Side-chain swaps in a nanobody against a bacterial ABM domain-containing protein

The target was an ABM domain-containing protein from bacteria, with the sequence: MSKEIFVVETIKAVPGKKDELKRALTKLVPTSRKSPGCLQYNLLEPIDKNDEFLILMCWRKLDDLRNHETSEYVEKFVKEYDQILYDQVKVTEWYQLEI

The starting nanobody, numbered sequentially like the target, was: QVQLVESGGGSVQAGGSLRLSCAASGNTLKRYVVGWFRQAPGKEREGVAALRVLRGTTYYADSVKGRFTVSLDNAKNTVYLQMNSLKPEDTALYYCAATLYGFVDDPFDEGRYNYWGQGTQVTVSA

A model of the two together, with the target as the first chain:
């Protein structure tokens, strides 16, 4: 049986483009939540005024995560918003400990 | 969807040099990390070098530091692996791979690379 995959993504806006990135990511949320195997997809903004957003995800299995990562909607997002994305999206992947 | 094609493999004597190319189509490499991996006969595939294209950051396995250099030709959308001072133990099938996602810790985790070329053979004779 596959273990669920928890994912932490960090996405940074070019300075001065935080609100534009927030709107872009907000539109991406419904599409991502519909992707097969998406169990959780939460877009978070910082308490302070920095230019980073966090996405907390849970995927039913690793293949579902990999399909999301290579999807046309993700690649279109990155291409369309190239000028407001400060850096590559940073990703860490985690298993939940059974305790 | 990016497609990757390696070229530049071949046979060379120890001490020689080769330059591998990883030509990308379907998307610009600007937002990708490009990694070079190799698999010798009977061994596990291992990371060799990586380039974080946006920032120009390079990573090298300890076994190739000072001998191999990764670089980009942005106009040709092509990443190169310059291999100098080649040794018989560098003999392997060399793959390029790419991902849109930045690494926090290990640039050579194969599982994080979504796109792979078919590989090009490098043979280094004593």
């Amino acid at each position: 049986m596959s273990k669920e995959i928890f994912v932490v993504e960090t996405i940074k806006a070019v300075p001065g483009k935080k609100d534009e990135l927030k709107r872009a990511l907000t539109k991406l949320v419904p599409t991502s939540r519909k992707s097969p195997g998406c169990l959780q997809y939460n877009l978070l903004e910082p308490i302070d005024k920095n230019d980073e957003f966090l996405i907390l995800m849970c995927w039913r299995k690793l293949d579902d995560l990999r399909n999301h990562e290579t999807s046309e909607y993700v690649e279109k997002f990155v291409k369309e918003y190239d000028q407001i994305l400060y850096d590559q999206v940073k990703v860490t992947e985690w298993y939940q400990l059974e305790i | 969807q990016v497609q990757l094609v390696e070229s530049g493999g071949g046979s060379v004597q120890a001490g020689g040099s080769l330059r591998l190319s990883c030509a990308a189509s379907g998307n610009t490499l600007k937002r990708y990390v490009v990694g070079w991996f190799r698999q010798a006969p009977g061994k596990e595939r291992e990371g060799v070098a990586a380039l974080r294209v946006l920032r120009g950051t390079t990573y090298y396995a300890d076994s190739v530091k000072g001998r191999f250099t990764v670089s980009l030709d942005n106009a040709k959308n092509t990443v190169y692996l310059q291999m100098n001072s080649l040794k018989p133990e560098d003999t392997a099938l060399y793959y390029c791979a790419a991902t849109l996602y930045g690494f926090v810790d290990d640039p050579f985790d194969e599982g994080r690379y979504n796109y792979w070329g078919q590989g090009t053979q490098v043979t280094v004779s004593a």

All structures and effects described here were predicted by computation, and none was measured.

The first mutant combined L54T and R112Q, and the modeled complex suggested much looser binding than for the starting design. In the binder's CDR3, Arg112 had formed a salt bridge with the target's Glu93 and a hydrogen bond to the backbone of Val91, whereas neutral glutamine hardly reached either. In CDR2, Thr54 replaced leucine's packing against the target's Asp87 with hydrogen bonds to Asp87 and Gln88, which apparently did not compensate. The starting design remained the incumbent.

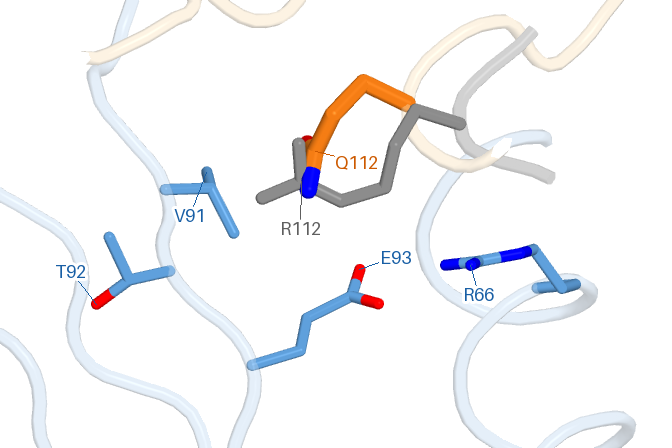
R112Q is shown near the target's Arg66, Val91 and Glu93, with the old side chain gray, the new one orange and target residues blue. Here and below, any dashes link polar atoms that lie close in one sampled model; the text goes by what most predictions agree on, which may be fewer bonds.

Together, L54D and R112S rendered the binder far less sticky in the prediction. No reliable pose emerged, so only the old contacts offered clues. Aspartate would bring a negative charge beside the target's Asp87, and serine could not replace the arginine's salt bridge to Glu93.

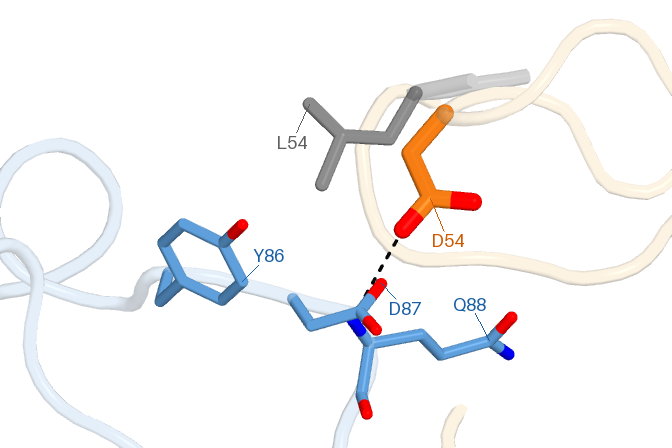
L54D is shown beside the target's Tyr86, Asp87 and Gln88.

With N27S, R31K, Y32D and N114F, the complex was expected to be much less stable. This mutant also could not be placed with confidence. In CDR1, Arg31 had paired with the target's Asp82 and hydrogen-bonded to the backbone of Asp82, Leu85 and Asp87. Lysine keeps the charge but lacks the branched guanidinium group suited to such a network. Phenylalanine, meanwhile, could not reproduce the hydrogen bond from the binder's Asn114 to the target's Glu69.

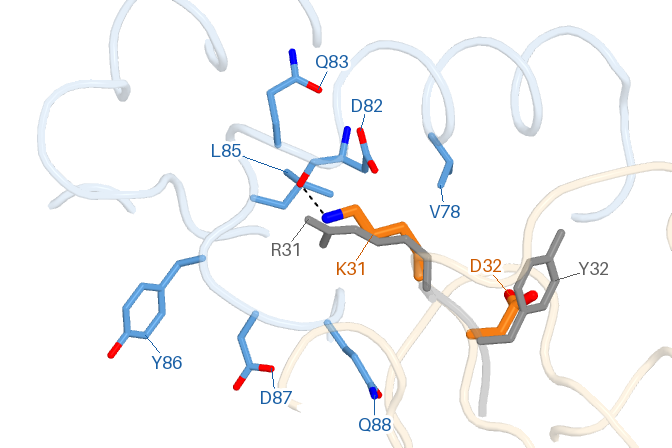
R31K and Y32D are shown with the target's Val78, Asp82, Leu85 and Asp87.

Introduced into the incumbent, R31H and L54I produced a predicted loss in binding. His31 still lay against the target's Val78 and hydrogen-bonded to Asp82, but the salt bridge and arginine's bonds to the target backbone were gone. Ile54 kept the contact with the target's Asp87 and added Gln88, making position 31 the likelier source of the loss.

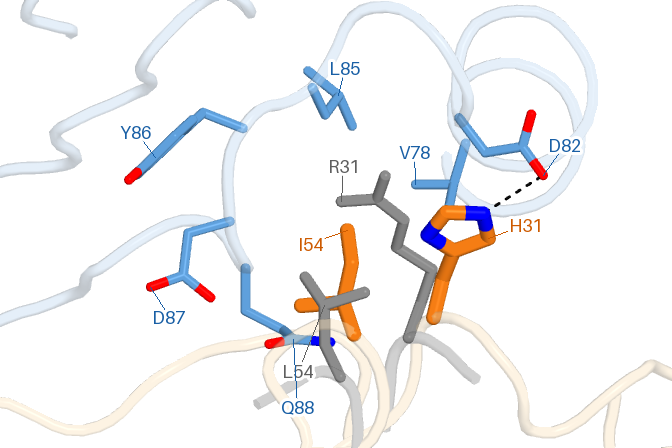
R31H and L54I are shown with the target's Val78, Asp82, Asp87 and Gln88.

Modeling suggested that R31N with N114G loosened binding. Like histidine, Asn31 hydrogen-bonded to the target's Asp82 without replacing arginine's charge or reach. Glycine at 114 gave up the hydrogen bond to the target's Glu69 and most of the contact with Thr70, so either swap could have contributed.

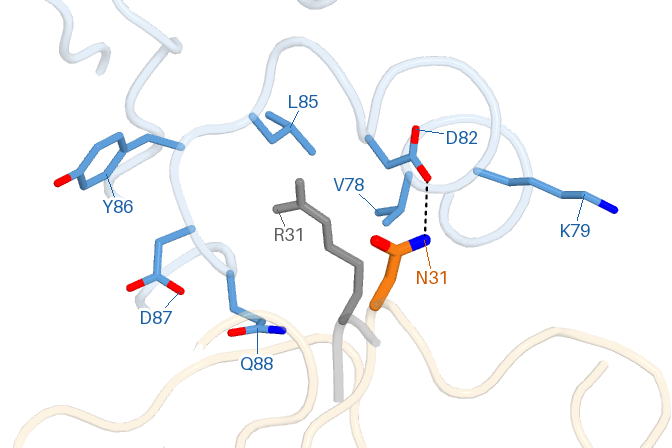
R31N is shown near the target's Val78, Asp82, Leu85 and Asp87.

Y32H and R112N left the binder much less sticky in the model, with no dependable pose. The binder's Tyr32 had only grazed the target's Glu75 and Gln88. Suspicion therefore fell more on position 112, where short, neutral asparagine could not form the salt bridge to the target's Glu93.

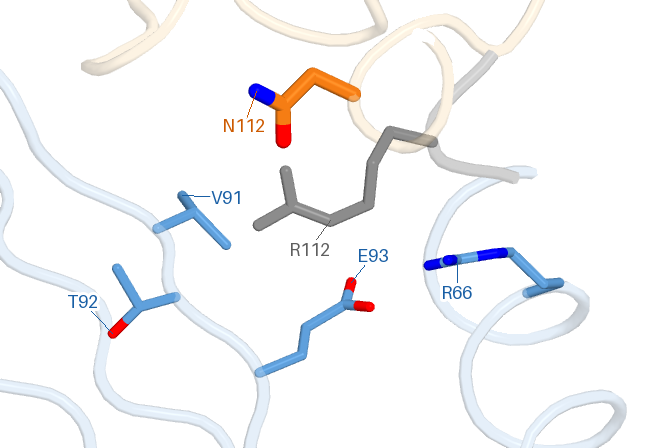
R112N is shown with the target's Arg66, Val91 and Glu93.

Once the binder acquired Y101W and G102L in CDR3, the complex was predicted to be more stable. The pose shifted. Tyr101 had rested on the target's Glu69, Val89 and Val91, while the larger tryptophan lay along Leu85, Tyr86, Asp87 and Val89. Gly102 had made a backbone hydrogen bond to the target's Val89, whereas leucine packed against Val78. The binder's Asn27 and Tyr32 gained hydrogen bonds to the target's Glu75, although Lys30 lost its salt bridge to Asp82. Greater burial of nonpolar surface plausibly outweighed the lost polar contacts, and this mutant became the incumbent.

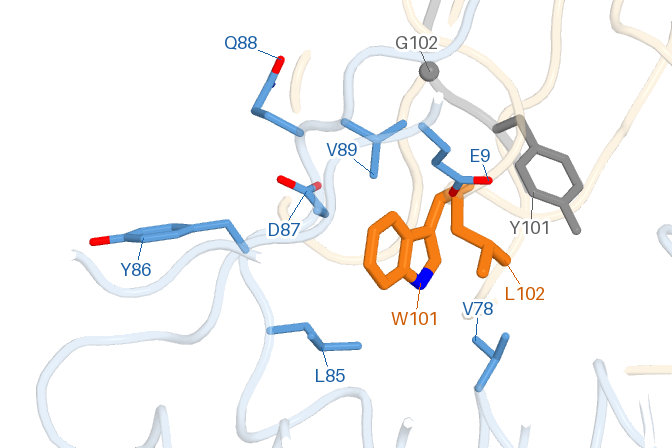
Y101W and G102L are shown with the target's Val78, Leu85, Tyr86, Asp87 and Val89.

In this new background, L54S and N114A produced a computed loss in binding. Leu54 had been leaning on the target's Asp82 and Asp87, but serine made no lasting contact. Ala114 lost the hydrogen bond to the target's Glu69 and scarcely met Thr70. Contacts gained elsewhere, including a salt bridge from the binder's Arg55 to the target's Asp87, apparently fell short of making up the difference.

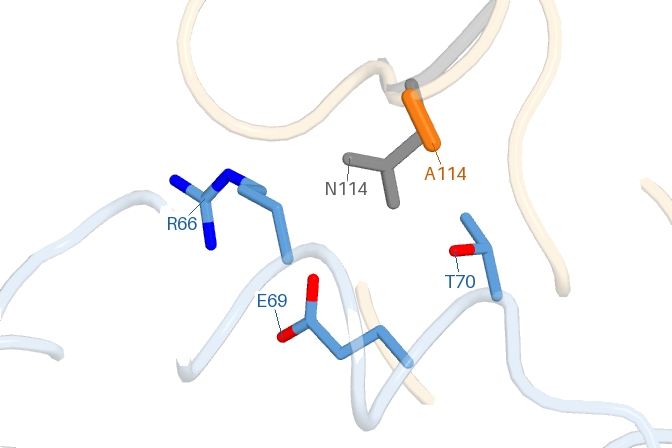
N114A is shown beside the target's Arg66, Glu69 and Thr70.

For L100P with Y115R, the model pointed to far looser binding and settled on no convincing pose. The binder's Leu100 had covered the target's Glu75 and Val78, and Tyr115 had rested on Thr70. Proline may have distorted CDR3 as well as shortening the side chain, while arginine would replace an aromatic surface with a flexible, charged one.

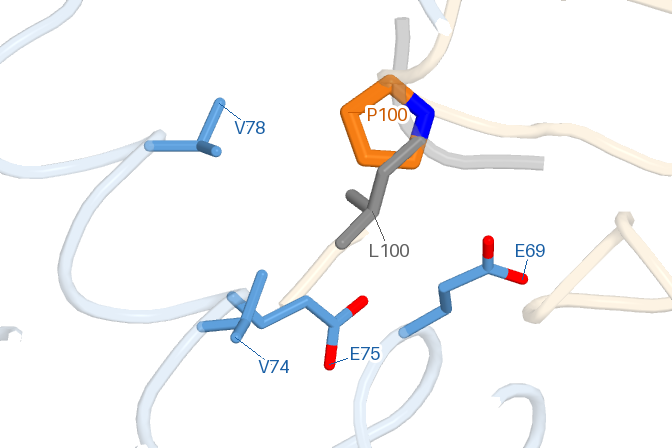
L100P is shown with the target's Val74, Glu75 and Val78.

R31Y and V104I rendered the binder stickier in the prediction. In the shifted pose, Arg31 lay against the target's Val78 and Lys79 and formed a salt bridge with Asp82. Tyrosine packed along all of these and hydrogen-bonded to Asp82, and the binder's Lys30 recovered its own salt bridge to that aspartate. The ring probably suited this face of the helix and avoided placing a positive charge beside Lys79. Ile104, like valine, only brushed the target's Val89 and Val91, so its share was unclear. Both swaps passed into the incumbent.

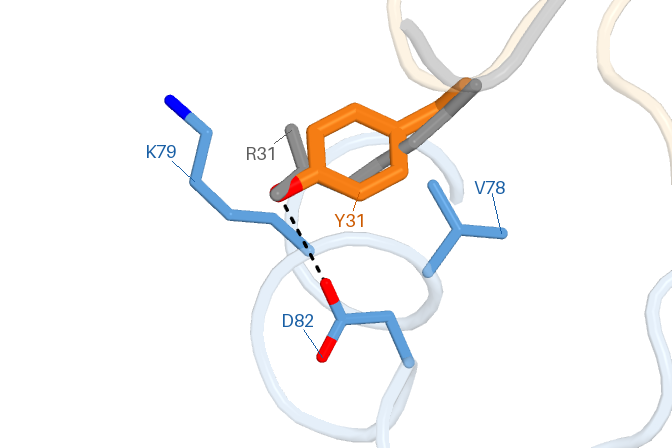
R31Y is shown against the target's Val78, Lys79 and Asp82.

Given L100A and F103G, the complex was expected to be far less stable. The binder's Leu100 had contacted the target's Val74 and Glu75, and Phe103 had contacted Glu69 and Val74. No trustworthy pose was found, but trimming both side chains would presumably uncover Val74, and glycine could also make the loop more flexible.

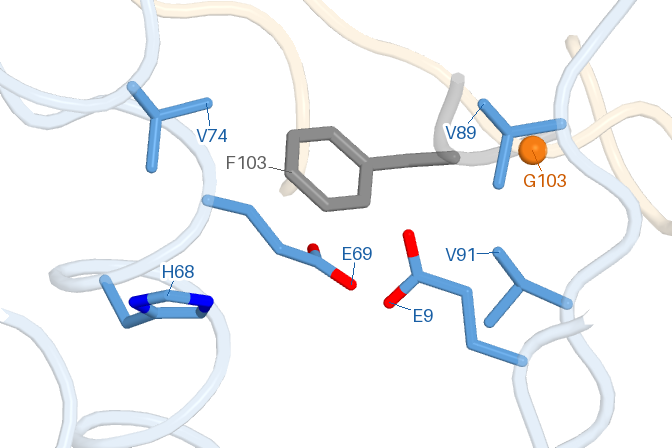
F103G is shown near the target's Glu69, Val74, Val89 and Val91.

Added to the incumbent, W101R and N114D produced a large predicted loss in binding and left the pose uncertain. Arginine would remove the broad indole ring that lay along the target's loop from Leu85 to Val89. Aspartate at 114 would put a negative charge beside the target's Glu69, likely turning a hydrogen bond into a repulsion.

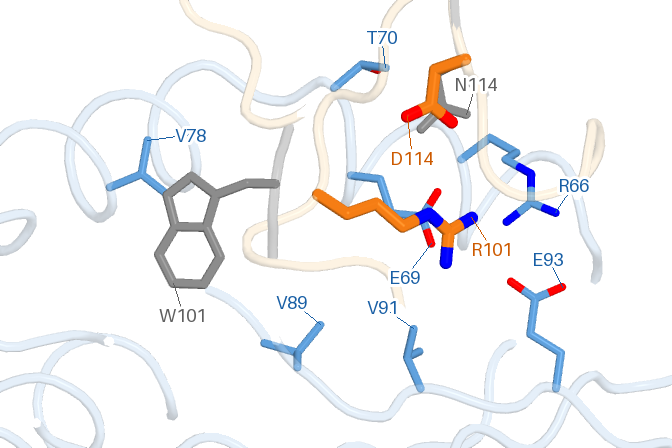
W101R and N114D are laid onto the incumbent's pose, with the target's Glu69, Thr70, Val78 and Val89.

The calculation suggested that L100W, L102V, R112Y and N114K together loosened binding greatly. Without a credible pose, the causes could not be separated. Tryptophan might crowd the target's Val74 and Glu75, and valine might fall short of Val74 and Val78. Tyrosine would forfeit the salt bridge to the target's Glu93, while lysine, though complementary to Glu69, would bring a positive charge near Arg66.

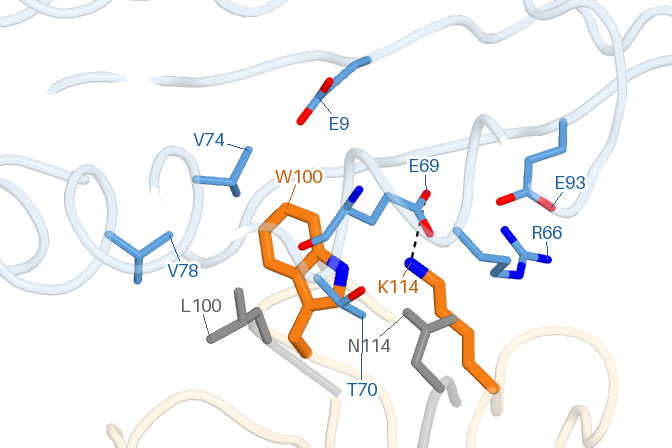
L100W and N114K are shown with the target's Arg66, Glu69, Thr70 and Val74.

The combination of L54K, F103N, D105G and G111F made the binder stickier in the model. Lys54 traded leucine's contact with the target's Asp87 for a salt bridge to Asp82, as the binder's Lys30 and Tyr31 lost their polar bonds to that residue. Asn103 gave up contact with the target's Val74 but hydrogen-bonded to the backbone of Glu69. Gly105 lost aspartate's contacts with the target's Lys90 and Val91. Phe111 kept glycine's backbone hydrogen bond to the target's Arg66 and added a ring against Leu62 and Glu93.

Elsewhere, the binder's Arg55 paired with the target's Asp87, Trp101 hydrogen-bonded to Asp82, and Leu102 reached Ile11. Matched charges and added nonpolar packing could both have helped, though no swap could be credited alone. All four were carried into the incumbent.

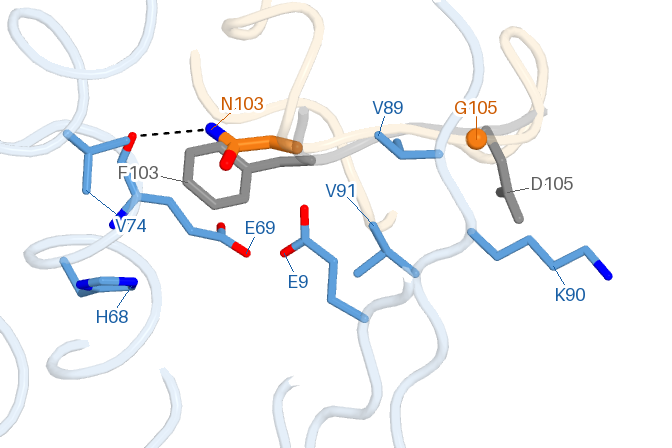
F103N and D105G are shown with the target's Glu69, Val74, Lys90 and Val91.

With R52E and I104N, the complex was computed to be much less stable. Arg52 had made little direct contact, but it lay near the target's Asp82 and Asp87, where a negative charge would probably be repelled. The pose moved, and Glu52 hydrogen-bonded to the backbone of the target's Gln88, while the binder's Lys54 lost its packing on Asp82 and Arg55 its salt bridge to Asp87. Asn104 remained at the fringe of the interface.

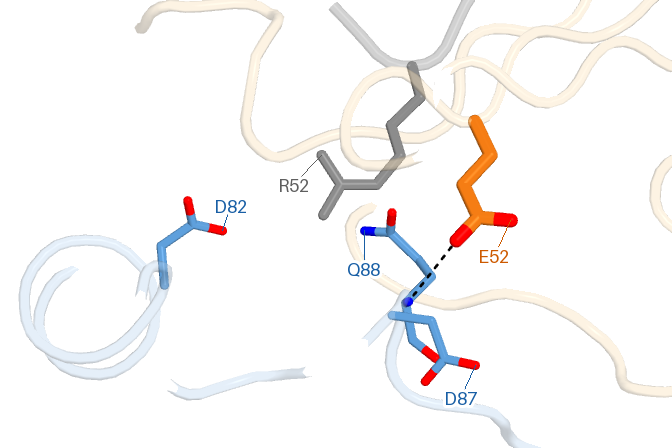
R52E is shown near the target's Asp82, Asp87 and Gln88.

Introduced into the incumbent, Y31R and Y115L produced a large predicted loss in binding. The restored Arg31 touched the target's Val78 and Lys79 but neither kept tyrosine's contact with Asp82 nor regained its old salt bridge. Leu115 largely lost the packing against the target's Thr70. These modest changes only partly explained so large a loss.

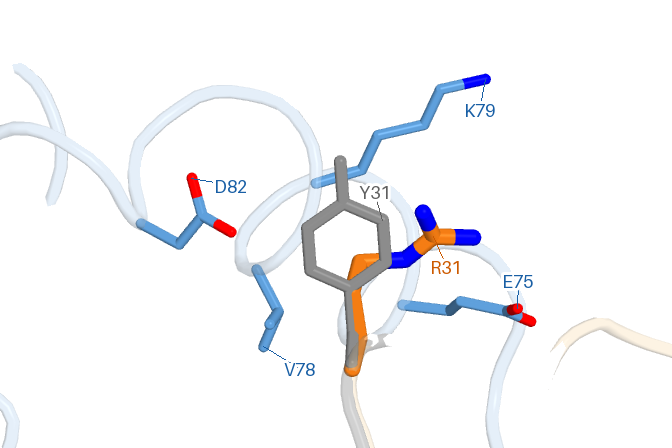
Y31R is shown with the target's Val78, Lys79 and Asp82.

The modeling suggested that Y31F with F111L loosened binding sharply, and it yielded no reliable pose. Phenylalanine removed only the hydroxyl of Tyr31, which no longer hydrogen-bonded to the target's Asp82 in the incumbent. Leucine might cover the target's Leu62 and Glu93 less well than a ring. Even so, the old contacts did not readily explain such an effect from conservative swaps.

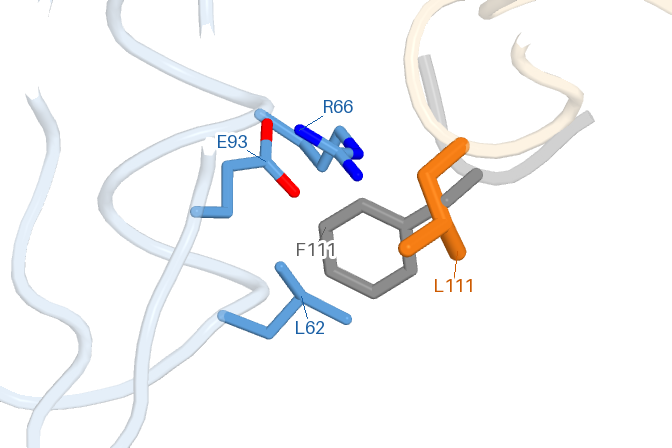
F111L is shown beside the target's Leu62, Arg66 and Glu93.

The best design overall carried R31Y, L54K, Y101W, G102L, F103N, V104I, D105G and G111F. It was predicted to bind far better than the starting nanobody, with a confidently modeled interface.

Its sequence was: QVQLVESGGGSVQAGGSLRLSCAASGNTLKYYVVGWFRQAPGKEREGVAALRVKRGTTYYADSVKGRFTVSLDNAKNTVYLQMNSLKPEDTALYYCAATLWLNIGDPFDEFRYNYWGQGTQVTVSA

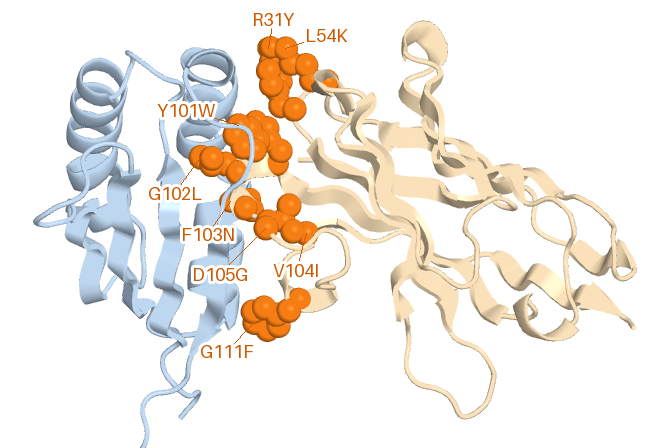
The final complex is shown with the target pale blue, the binder pale orange and the side chains that differ from the start as orange spheres.

Against this target, the predictions favored a CDR3 with large hydrophobic side chains. Leu100 covered the target's Val74 and Glu75, Trp101 lay against Leu85 and Asp87, Leu102 met Ile11, Phe77, Val78 and Val89, and Phe111 reached Leu62. Tyrosines were favored against the target's helices, at binder position 31 for Val78, Lys79 and Asp82, and at 115 for Thr70.

Around this core, the predictions favored positive charges and hydrogen-bond donors facing the target's acidic residues: Lys54 for Asp82, Arg55 for Asp87, Arg112 for Glu69 and Glu93, Asn27 for Glu75, and Asn103 and Asn114 for Glu69. They disfavored mutants that put acidic side chains at binder positions 52, 54 or 114, replaced Leu100, Arg112 or Asn114, or removed the ring of Trp101, Phe111 or Tyr115. Because every mutant carried several swaps, these preferences remained inferences from combinations.